Biochemist: The target is a pyridoxamine 5'-phosphate oxidase N-terminal domain-containing protein from the Terrabacteria group, or possibly one domain of it: MPGLSDVQRGPSFHGFLAERHLATLTLVRSDGRPHVTPVGFTWSDDEECARVITWSGSVKARMLAAGPLEAAICQVDGGRWLTIEGNAEVSGDPAACRSAVEAYAVRYRPPKDRGPDRRVITVTAARLLGSTGLLYGS

The starting binder is a nanobody, numbered sequentially rather than by an antibody scheme: QVQLVESGGGLVQSGDSLRLSCTASGRTSSIVRMGWYRQAPGKRRELVADIFETGNTYYADSVKGRFTISRDNTKDTVYLQMNSLKPEDTAVYYCNALYAYNAKQYWGKGTQVTVSS

Modelled complex:
């Protein structure tokens, strides 16, 4: 498992990711400058990835259409915080989009229907950072 | 594996109250959220209310101020107090539990609530 080495993903970790919080998504542009926007996301523990639903016209989707970018997702609630760092890729594959939309609806609410304009950004996690209770607690 | 058993449904008149309960059994220590969904005939299932293990609650706009979700001391049983019931509240109410790991959901069999005018 690349980069997720010494953290525990126990009940506190999964509970925080199930709570309804927005996060930031940072994408690192080719010139190194950050692009940061608020997002909802969902965590897939088996695939060790975070997914952000968006649409083809968004800046984040257009940036990733040119190729993968380094990314970070950061969720904060008071003293609790978690950052997922990794590579972001975008897909318009209908099955992948349906899966991501369904996961989003479980965590948040059913999202707007984007039809063929739906996109999913997948951040494959390489590192997890966060408050001690989330990463090393039970 | 988690099993959910609902009770408390029934037929009532508009303006009446009902209290639904749902008890979880099995490997319940990893449940992070429990709550209630409802589905009226011909409609999509919708979230009514839920409560996280942390105590945080959510209510659908259509039930705010009328419904209250709570849980007992063991955190294995949740209740939905439904006051000022309206005919549009008529539905099968399903208990739902969200498991911490991989966001797996468990569902009860449902209990019918019917509100006559």
């Amino acid at each position: 498992m690349p980069g997720l080495s010494d953290v525990q993903r126990g009940p506190s970790f999964h509970g925080f990711l199930a709570e309804r919080h927005l996060a930031t998504l940072t994408l690192v542009r080719s010139d190194g400058r950050p692009h940061v926007t608020p997002v909802g996301f969902t965590w897939s523990d088996d695939e060790e990835c975070a997914r952000v639903i968006t649409w083809s016209g968004s800046v984040k989707a257009r940036m990733l259409a040119a190729g993968p970018l380094e990314a970070a997702i950061c969720q904060v609630d008071g003293g609790r915080w978690l950052t997922i760092e990794g590579n972001a890729e975008v897909s318009g594959d209908p099955a992948a989009c349906r899966s991501a939309v369904e996961a989003y609806a479980v965590r948040y609410r059913p999202p707007k229907d984007r039809g063929p304009d739906r996109r999913v950004i997948t951040v494959t996690a390489a590192r997890l950072l966060g408050s001690t209770g989330l990463l090393y607690g039970s | 594996q988690v099993q959910l058993v609902e009770s408390g449904g029934g037929l009532v008149q508009s303006g009446d109250s009902l209290r639904l309960s749902c008890t979880a059994s099995g490997r319940t220590s990893s449940i992070v959220r429990m709550g209630w969904y409802r589905q009226a005939p011909g409609k999509r299932r919708e979230l009514v209310a839920d409560i996280f293990e942390t105590g945080n609650t959510y209510y659908a706009d259509s039930v705010k101020g009328r419904f209250t979700i709570s849980r007992d001391n063991t955190k294995d049983t949740v209740y939905l107090q439904m006051n000022s019931l309206k005919p549009e509240d008529t539905a099968v109410y399903y208990c739902n539990a969200l498991y911490a790991y991989n966001a797996k959901q468990y569902w009860g069999k449902g209990t019918q609530v019917t509100v006559s005018s």

Where do they meet?

Structural biologist: The nanobody's CDR loops cover the target's helical H14, G15, A18 and V106, and its charged loop residues E19, R20, D45 and D46. Every structure and binding effect here is computed, not measured. Each variant is compared with its parent, the best design up to that point.

Biochemist: What comes of D to G at position 50 in CDR2, with A to V at position 100 in CDR3?

Structural biologist: The variant ranks lower. In the parent, binder D50 forms a salt bridge with target R20, while binder A100 rests against target H14 and hydrogen-bonds to it through the backbone. The variant cannot be placed reliably, but glycine cannot supply that charge, and branched valine may crowd H14.

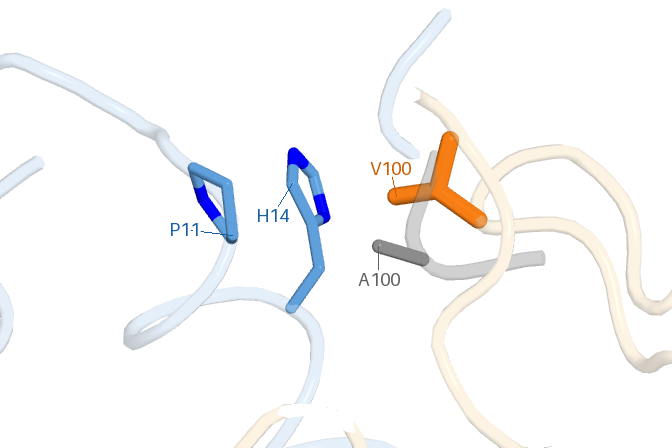
A to V at position 100 near target P11 and H14, with old side chains gray, new ones orange and target residues blue in all close-ups. In every panel, a dashed line is a polar contact in that particular model; a bond that most other predictions lack is treated as absent in the text.

Biochemist: And V to G at position 32 in CDR1, with F to I at position 52?

Structural biologist: That ranks far lower, and its placement is uncertain. Binder V32 covers target G15, and binder F52 lies against target A18 and E19. Shrinking both may leave this helix poorly covered.

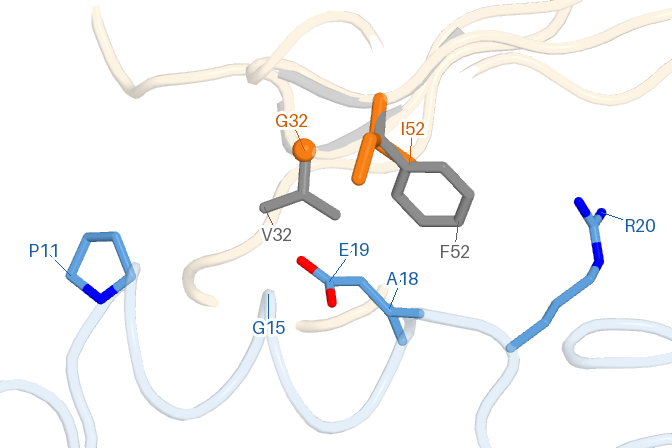
The mutations at positions 32 and 52, overlaid on the parent's pose, near target G15, A18 and E19.

Biochemist: Within CDR2, how about F to N at position 52 and T to S at position 54?

Structural biologist: It ranks lower, with no dependable model of the complex. Binder T54 only grazes target E19, so losing the ring's contact with target A18 and E19 may matter more, though the mutations aren't separated.

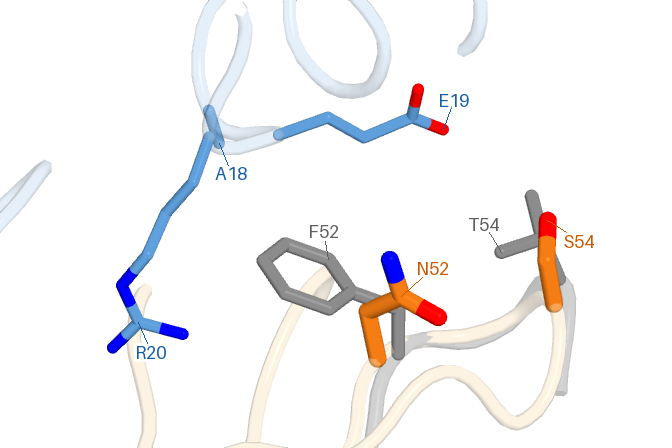
The mutations at positions 52 and 54 beside target A18, E19 and R20.

Biochemist: Take F to W at position 52, with L to F at position 98 in CDR3.

Structural biologist: The pair ranks far lower. Binder L98 just reaches target A18 and V106, and the F52 ring already meets A18. Larger side chains might crowd that area, but the pose is too uncertain to tell.

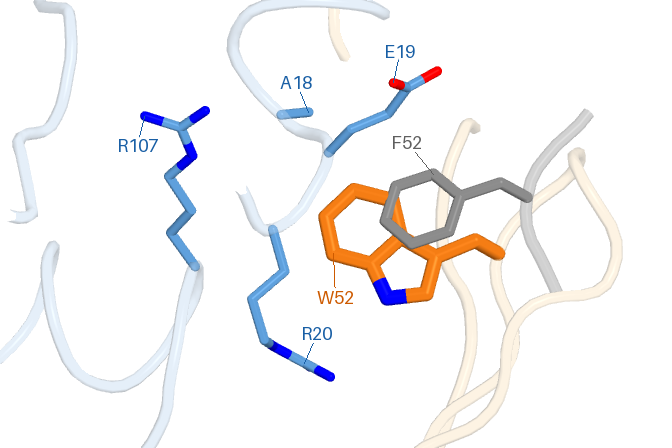
F to W at position 52 near target A18, E19, R20 and R107.

Biochemist: What of Y to W at position 58 in CDR2, L to P at position 98 and N to Q at position 102?

Structural biologist: Together they rank far lower, without a trustworthy pose. Binder Y58 only brushes target R20, but binder N102 hydrogen-bonds to target D46 and the backbone of D45 and D46. Glutamine might alter those bonds, and proline might distort CDR3.

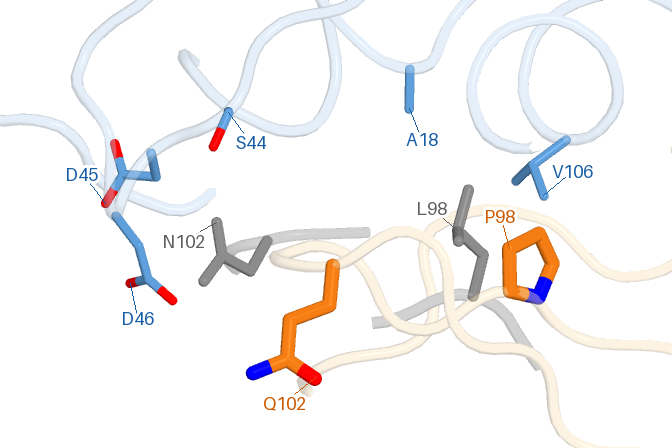
The mutations at positions 98 and 102 with target A18, D45, D46 and V106.

Biochemist: Suppose we pair V to N at position 32 with Y to R at position 58.

Structural biologist: This ranks far lower, and no clear binding mode emerges. Asparagine replaces the nonpolar cover over target G15, while arginine could bring repulsion near target R20. Either might hurt.

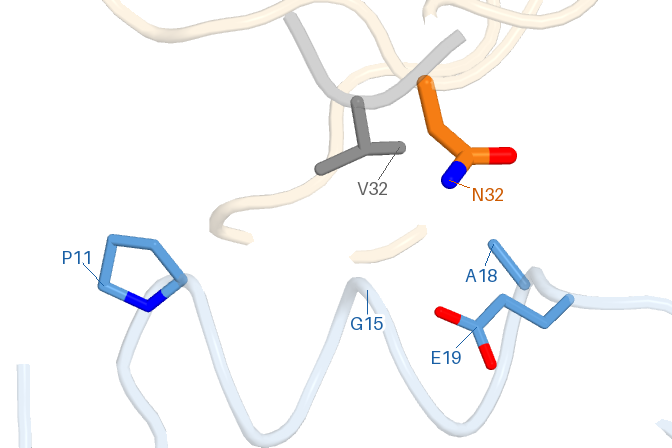
V to N at position 32 near target P11, G15, A18 and E19.

Biochemist: And D to G at position 50 with F to Y at position 52?

Structural biologist: They rank far lower. The salt bridge to target R20 cannot form, and the ring by target A18 and E19 acquires a hydroxyl. With the pose unresolved, I can't apportion the damage.

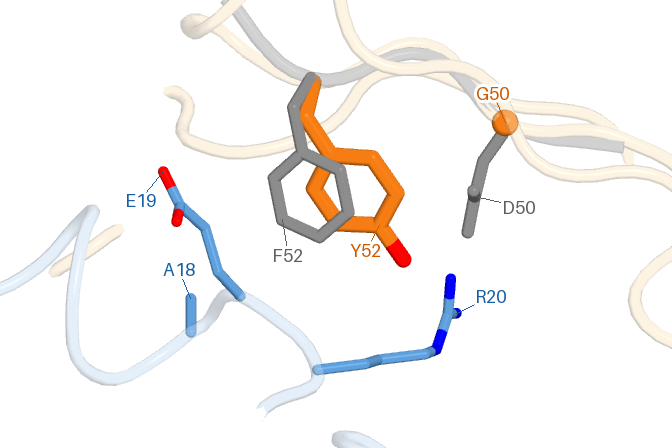
The mutations at positions 50 and 52, overlaid on the parent's pose, beside target A18, E19 and R20.

Biochemist: How do R to I at position 33, T to S at position 54 and A to L at position 103 fare?

Structural biologist: They rank far lower, again with no reliable placement. Binder R33, in CDR1, hydrogen-bonds to the backbone of target V106, which isoleucine's side chain cannot do. That may outweigh relieving its like-charge encounter with target R20. Binder A103 has no lasting contact to lose.

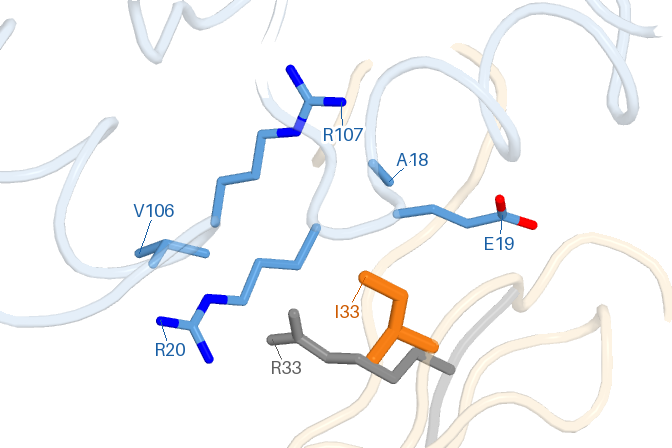
R to I at position 33 near target R20, V106 and R107.

Biochemist: What about S to F at position 29 in CDR1 and A to G at position 100?

Structural biologist: This ranks higher and becomes the parent. Binder F29 lightly meets target P11, where serine had no regular partner. Binder G100 now only skims target H14, without the backbone hydrogen bond, and binder N102 loses a hydrogen bond to target D46. The contacts don't explain the gain well, though glycine may let CDR3 settle more comfortably.

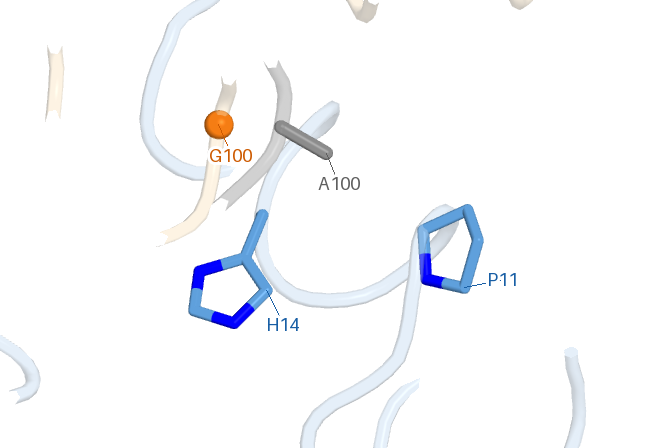
A to G at position 100 beside target P11 and H14.

Biochemist: From there, R to K at position 33 and F to K at position 52?

Structural biologist: The result ranks far lower and has no convincing pose. Lysine may not reproduce arginine's bond to the backbone of target V106, and binder K52 adds positive charge around target R20.

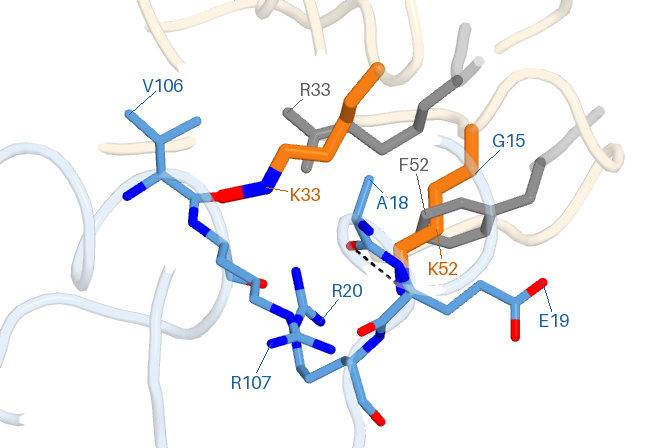
The lysine mutations at positions 33 and 52 with target A18, E19, R20 and V106.

Biochemist: Consider F to L at position 29, D to E at position 50 and Y to L at position 58.

Structural biologist: Those rank far lower. Binder E50 keeps the salt bridge to target R20, and both leucines retain light contacts. Binder E53 and N56 gain contact with target P11 and E19, respectively, but binder Y101 leaves target H14 and binder Q105 leaves target V106. The longer acid may change how the nanobody sits, at CDR3's expense.

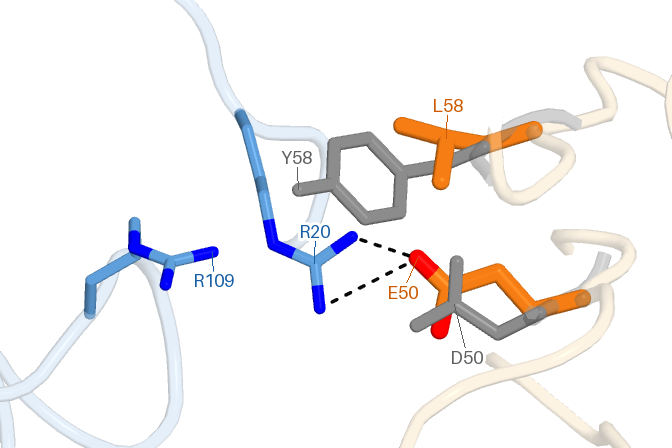
The mutations at positions 50 and 58 near target R20 and R109.

Biochemist: And N to Y at position 56 in CDR2, with Q to M at position 105 in CDR3?

Structural biologist: That variant ranks far lower, with its position unsettled. In the parent, binder N56 hydrogen-bonds to target E19 and binder Q105 leans on target V106. Tyrosine may be too large to keep that bond; methionine's effect is unclear.

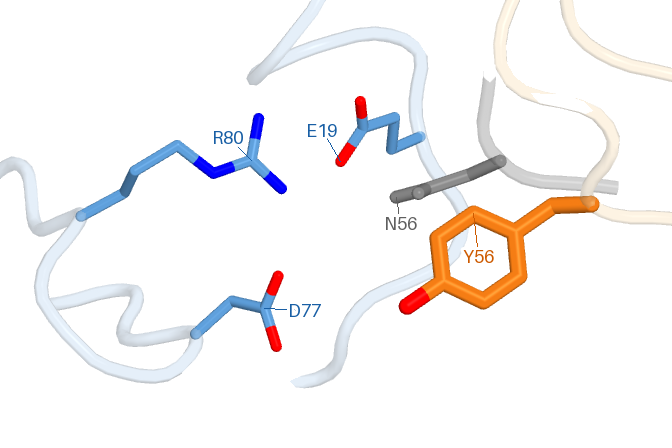
N to Y at position 56 near target E19, D77 and R80.

Biochemist: What happens with F to Q at position 52, T to S at position 54 and G to A at position 100?

Structural biologist: It ranks far lower, and the nanobody shifts. Binder Q52 hydrogen-bonds to the backbone of target R20, and binder R33 to that of target R107. But binder S54 loses threonine's hydrogen bond to target E19, and binder V32 slides from target G15 to A18 and E19. Binder A100 presses on target H14 again, which might drive the shift.

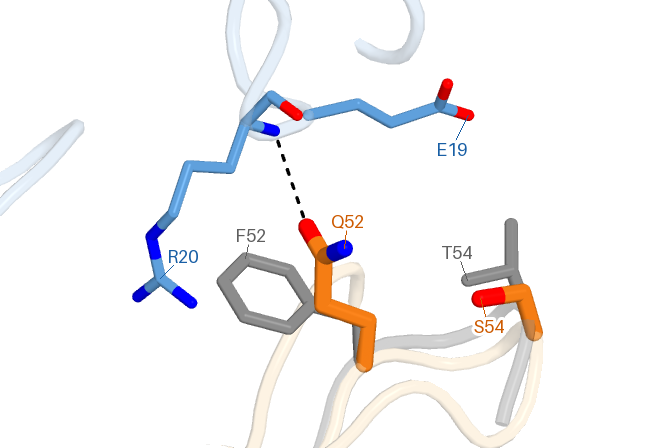
The mutations at positions 52 and 54 beside target E19 and R20, with the parent overlaid on the variant's pose.

Biochemist: How about D to L at position 50, G to D at position 100 and Y to K at position 101?

Structural biologist: The combination ranks far lower and can't be positioned with confidence. It removes the charge partner of target R20 and replaces the glycine and aromatic ring beside target H14 with charged residues. Any of these could be responsible.

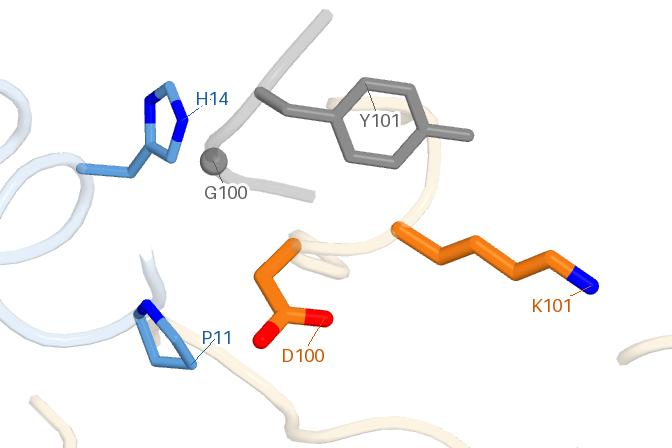
The mutations at positions 100 and 101, overlaid on the parent's pose, near target P11 and H14.

Biochemist: Take S to N at position 30 and A to L at position 103.

Structural biologist: The variant ranks higher, so both are carried forward. Binder A103 only brushed target V106; leucine nestles among target A18, T42, A103 and V106, while binder N30 merely grazes target P11. Binder Y101 gains contact with target D45 and a hydrogen bond to D46, and binder F52 reaches target R20, although binder T54 loses its bond to target E19. Filling that largely nonpolar patch probably helps most, suggesting leucine's earlier companions caused that earlier drop.

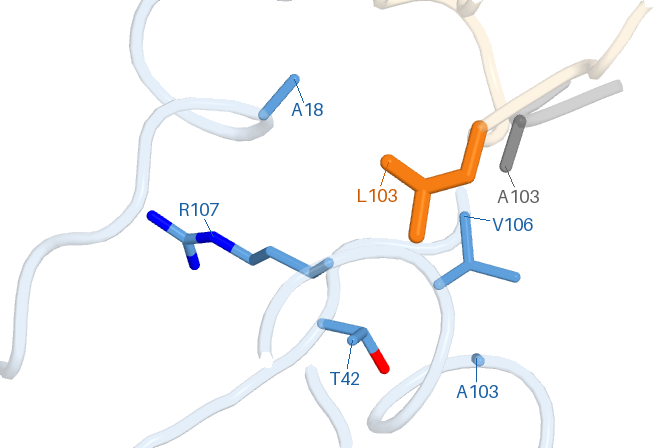
A to L at binder position 103 among target A18, T42, A103, V106 and R107.

Biochemist: And F to Q at position 52, E to T at position 53 and N to E at position 102?

Structural biologist: That ranks higher and is the new parent. Binder E102 hydrogen-bonds to target S44 and the backbone of D45 and D46, perhaps offsetting the nearby negative charge of D46. Binder Q52 gives up target A18, stays against E19 and bonds to the R20 backbone; binder T53 has no consistent contact. Binder R33 also gains contact with target R20 and the R107 backbone, and binder T54 settles against target E19. Since Q52 also appeared in a much lower-ranked variant, its value may depend on its neighbors.

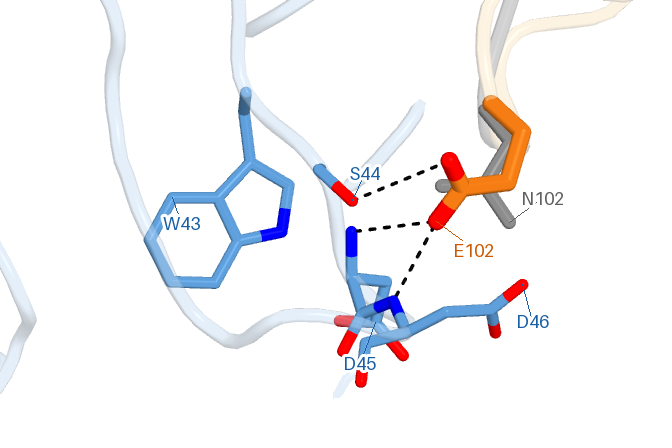
N to E at position 102 beside target S44, D45 and D46.

Biochemist: Within CDR3, what of Y to I at position 99 and G to E at position 100?

Structural biologist: These rank far lower. Binder I99 loses tyrosine's light touch on target A18. Glutamate pushes against target H14, where glycine only skimmed H14, G15 and A18, and binder V32 comes off target G15. As with other side chains at position 100, crowding is a plausible cause.

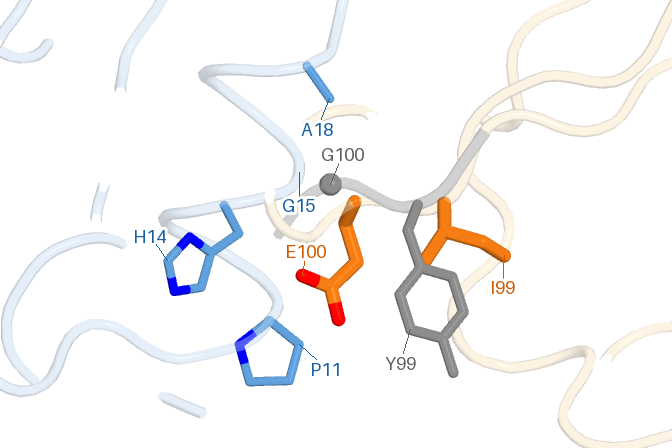
The mutations at positions 99 and 100 near target H14, G15 and A18.

Biochemist: And F to V at position 29, D to R at position 50 and T to N at position 54?

Structural biologist: This ranks far lower. Binder R50 bonds to the backbone of target Y108, but swaps the salt bridge with target R20 for a like-charge encounter, probably the main cost. Binder V29 and N54 make fainter contact with target P11 and E19, respectively, and binder R33 and Y58 come away from target R20 and R109.

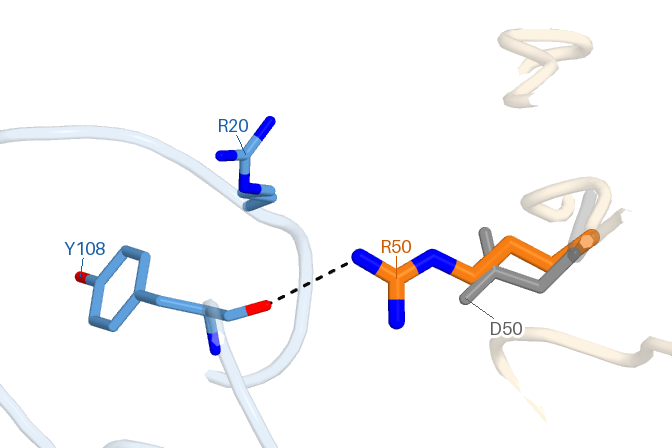
D to R at position 50 with target R20 and Y108.

Biochemist: Which design is best overall?

Structural biologist: The one carrying F29, N30, Q52, T53, G100, E102 and L103. It ranks far higher than the start, with a confidently predicted interface: QVQLVESGGGLVQSGDSLRLSCTASGRTFNIVRMGWYRQAPGKRRELVADIQTTGNTYYADSVKGRFTISRDNTKDTVYLQMNSLKPEDTAVYYCNALYGYELKQYWGKGTQVTVSS

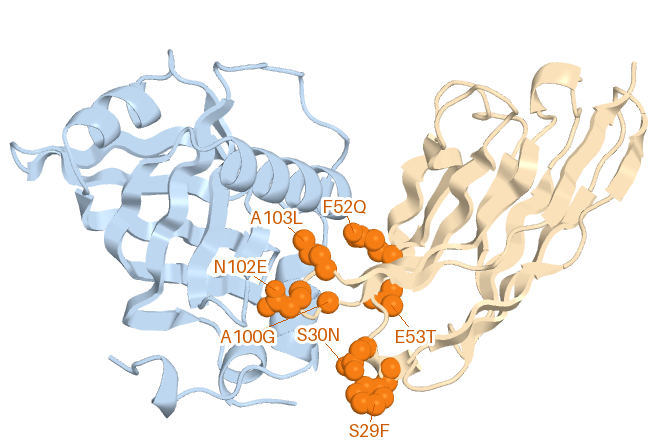
The final complex, with the target pale blue, the binder pale orange and side chains that differ from the start as orange spheres.

Biochemist: So what does this target want from a binder?

Structural biologist: The predictions favor aspartate at binder position 50 to pair with target R20, and arginine at 33 to bond to the backbone of target V106 and R107. They favor nonpolar cover from binder F29 on target P11, binder V32 on target G15, and binder L103 in the patch around target A18, T42 and A103. In CDR3, glycine at 100 leaves room by target H14, tyrosine at 101 spans H14 to D46, and glutamate at 102 bonds to target S44 and the following backbone. Binder Q52 and T54 sit against target E19, binder Y58 against target R109, and binder Q105 against target V106.

The predictions disfavor replacing binder D50, even with glutamate, losing binder V32 or R33, putting a side chain at 100, and adding positive charge near target R20. Because the mutations always come in groups, each single-position preference remains an inference.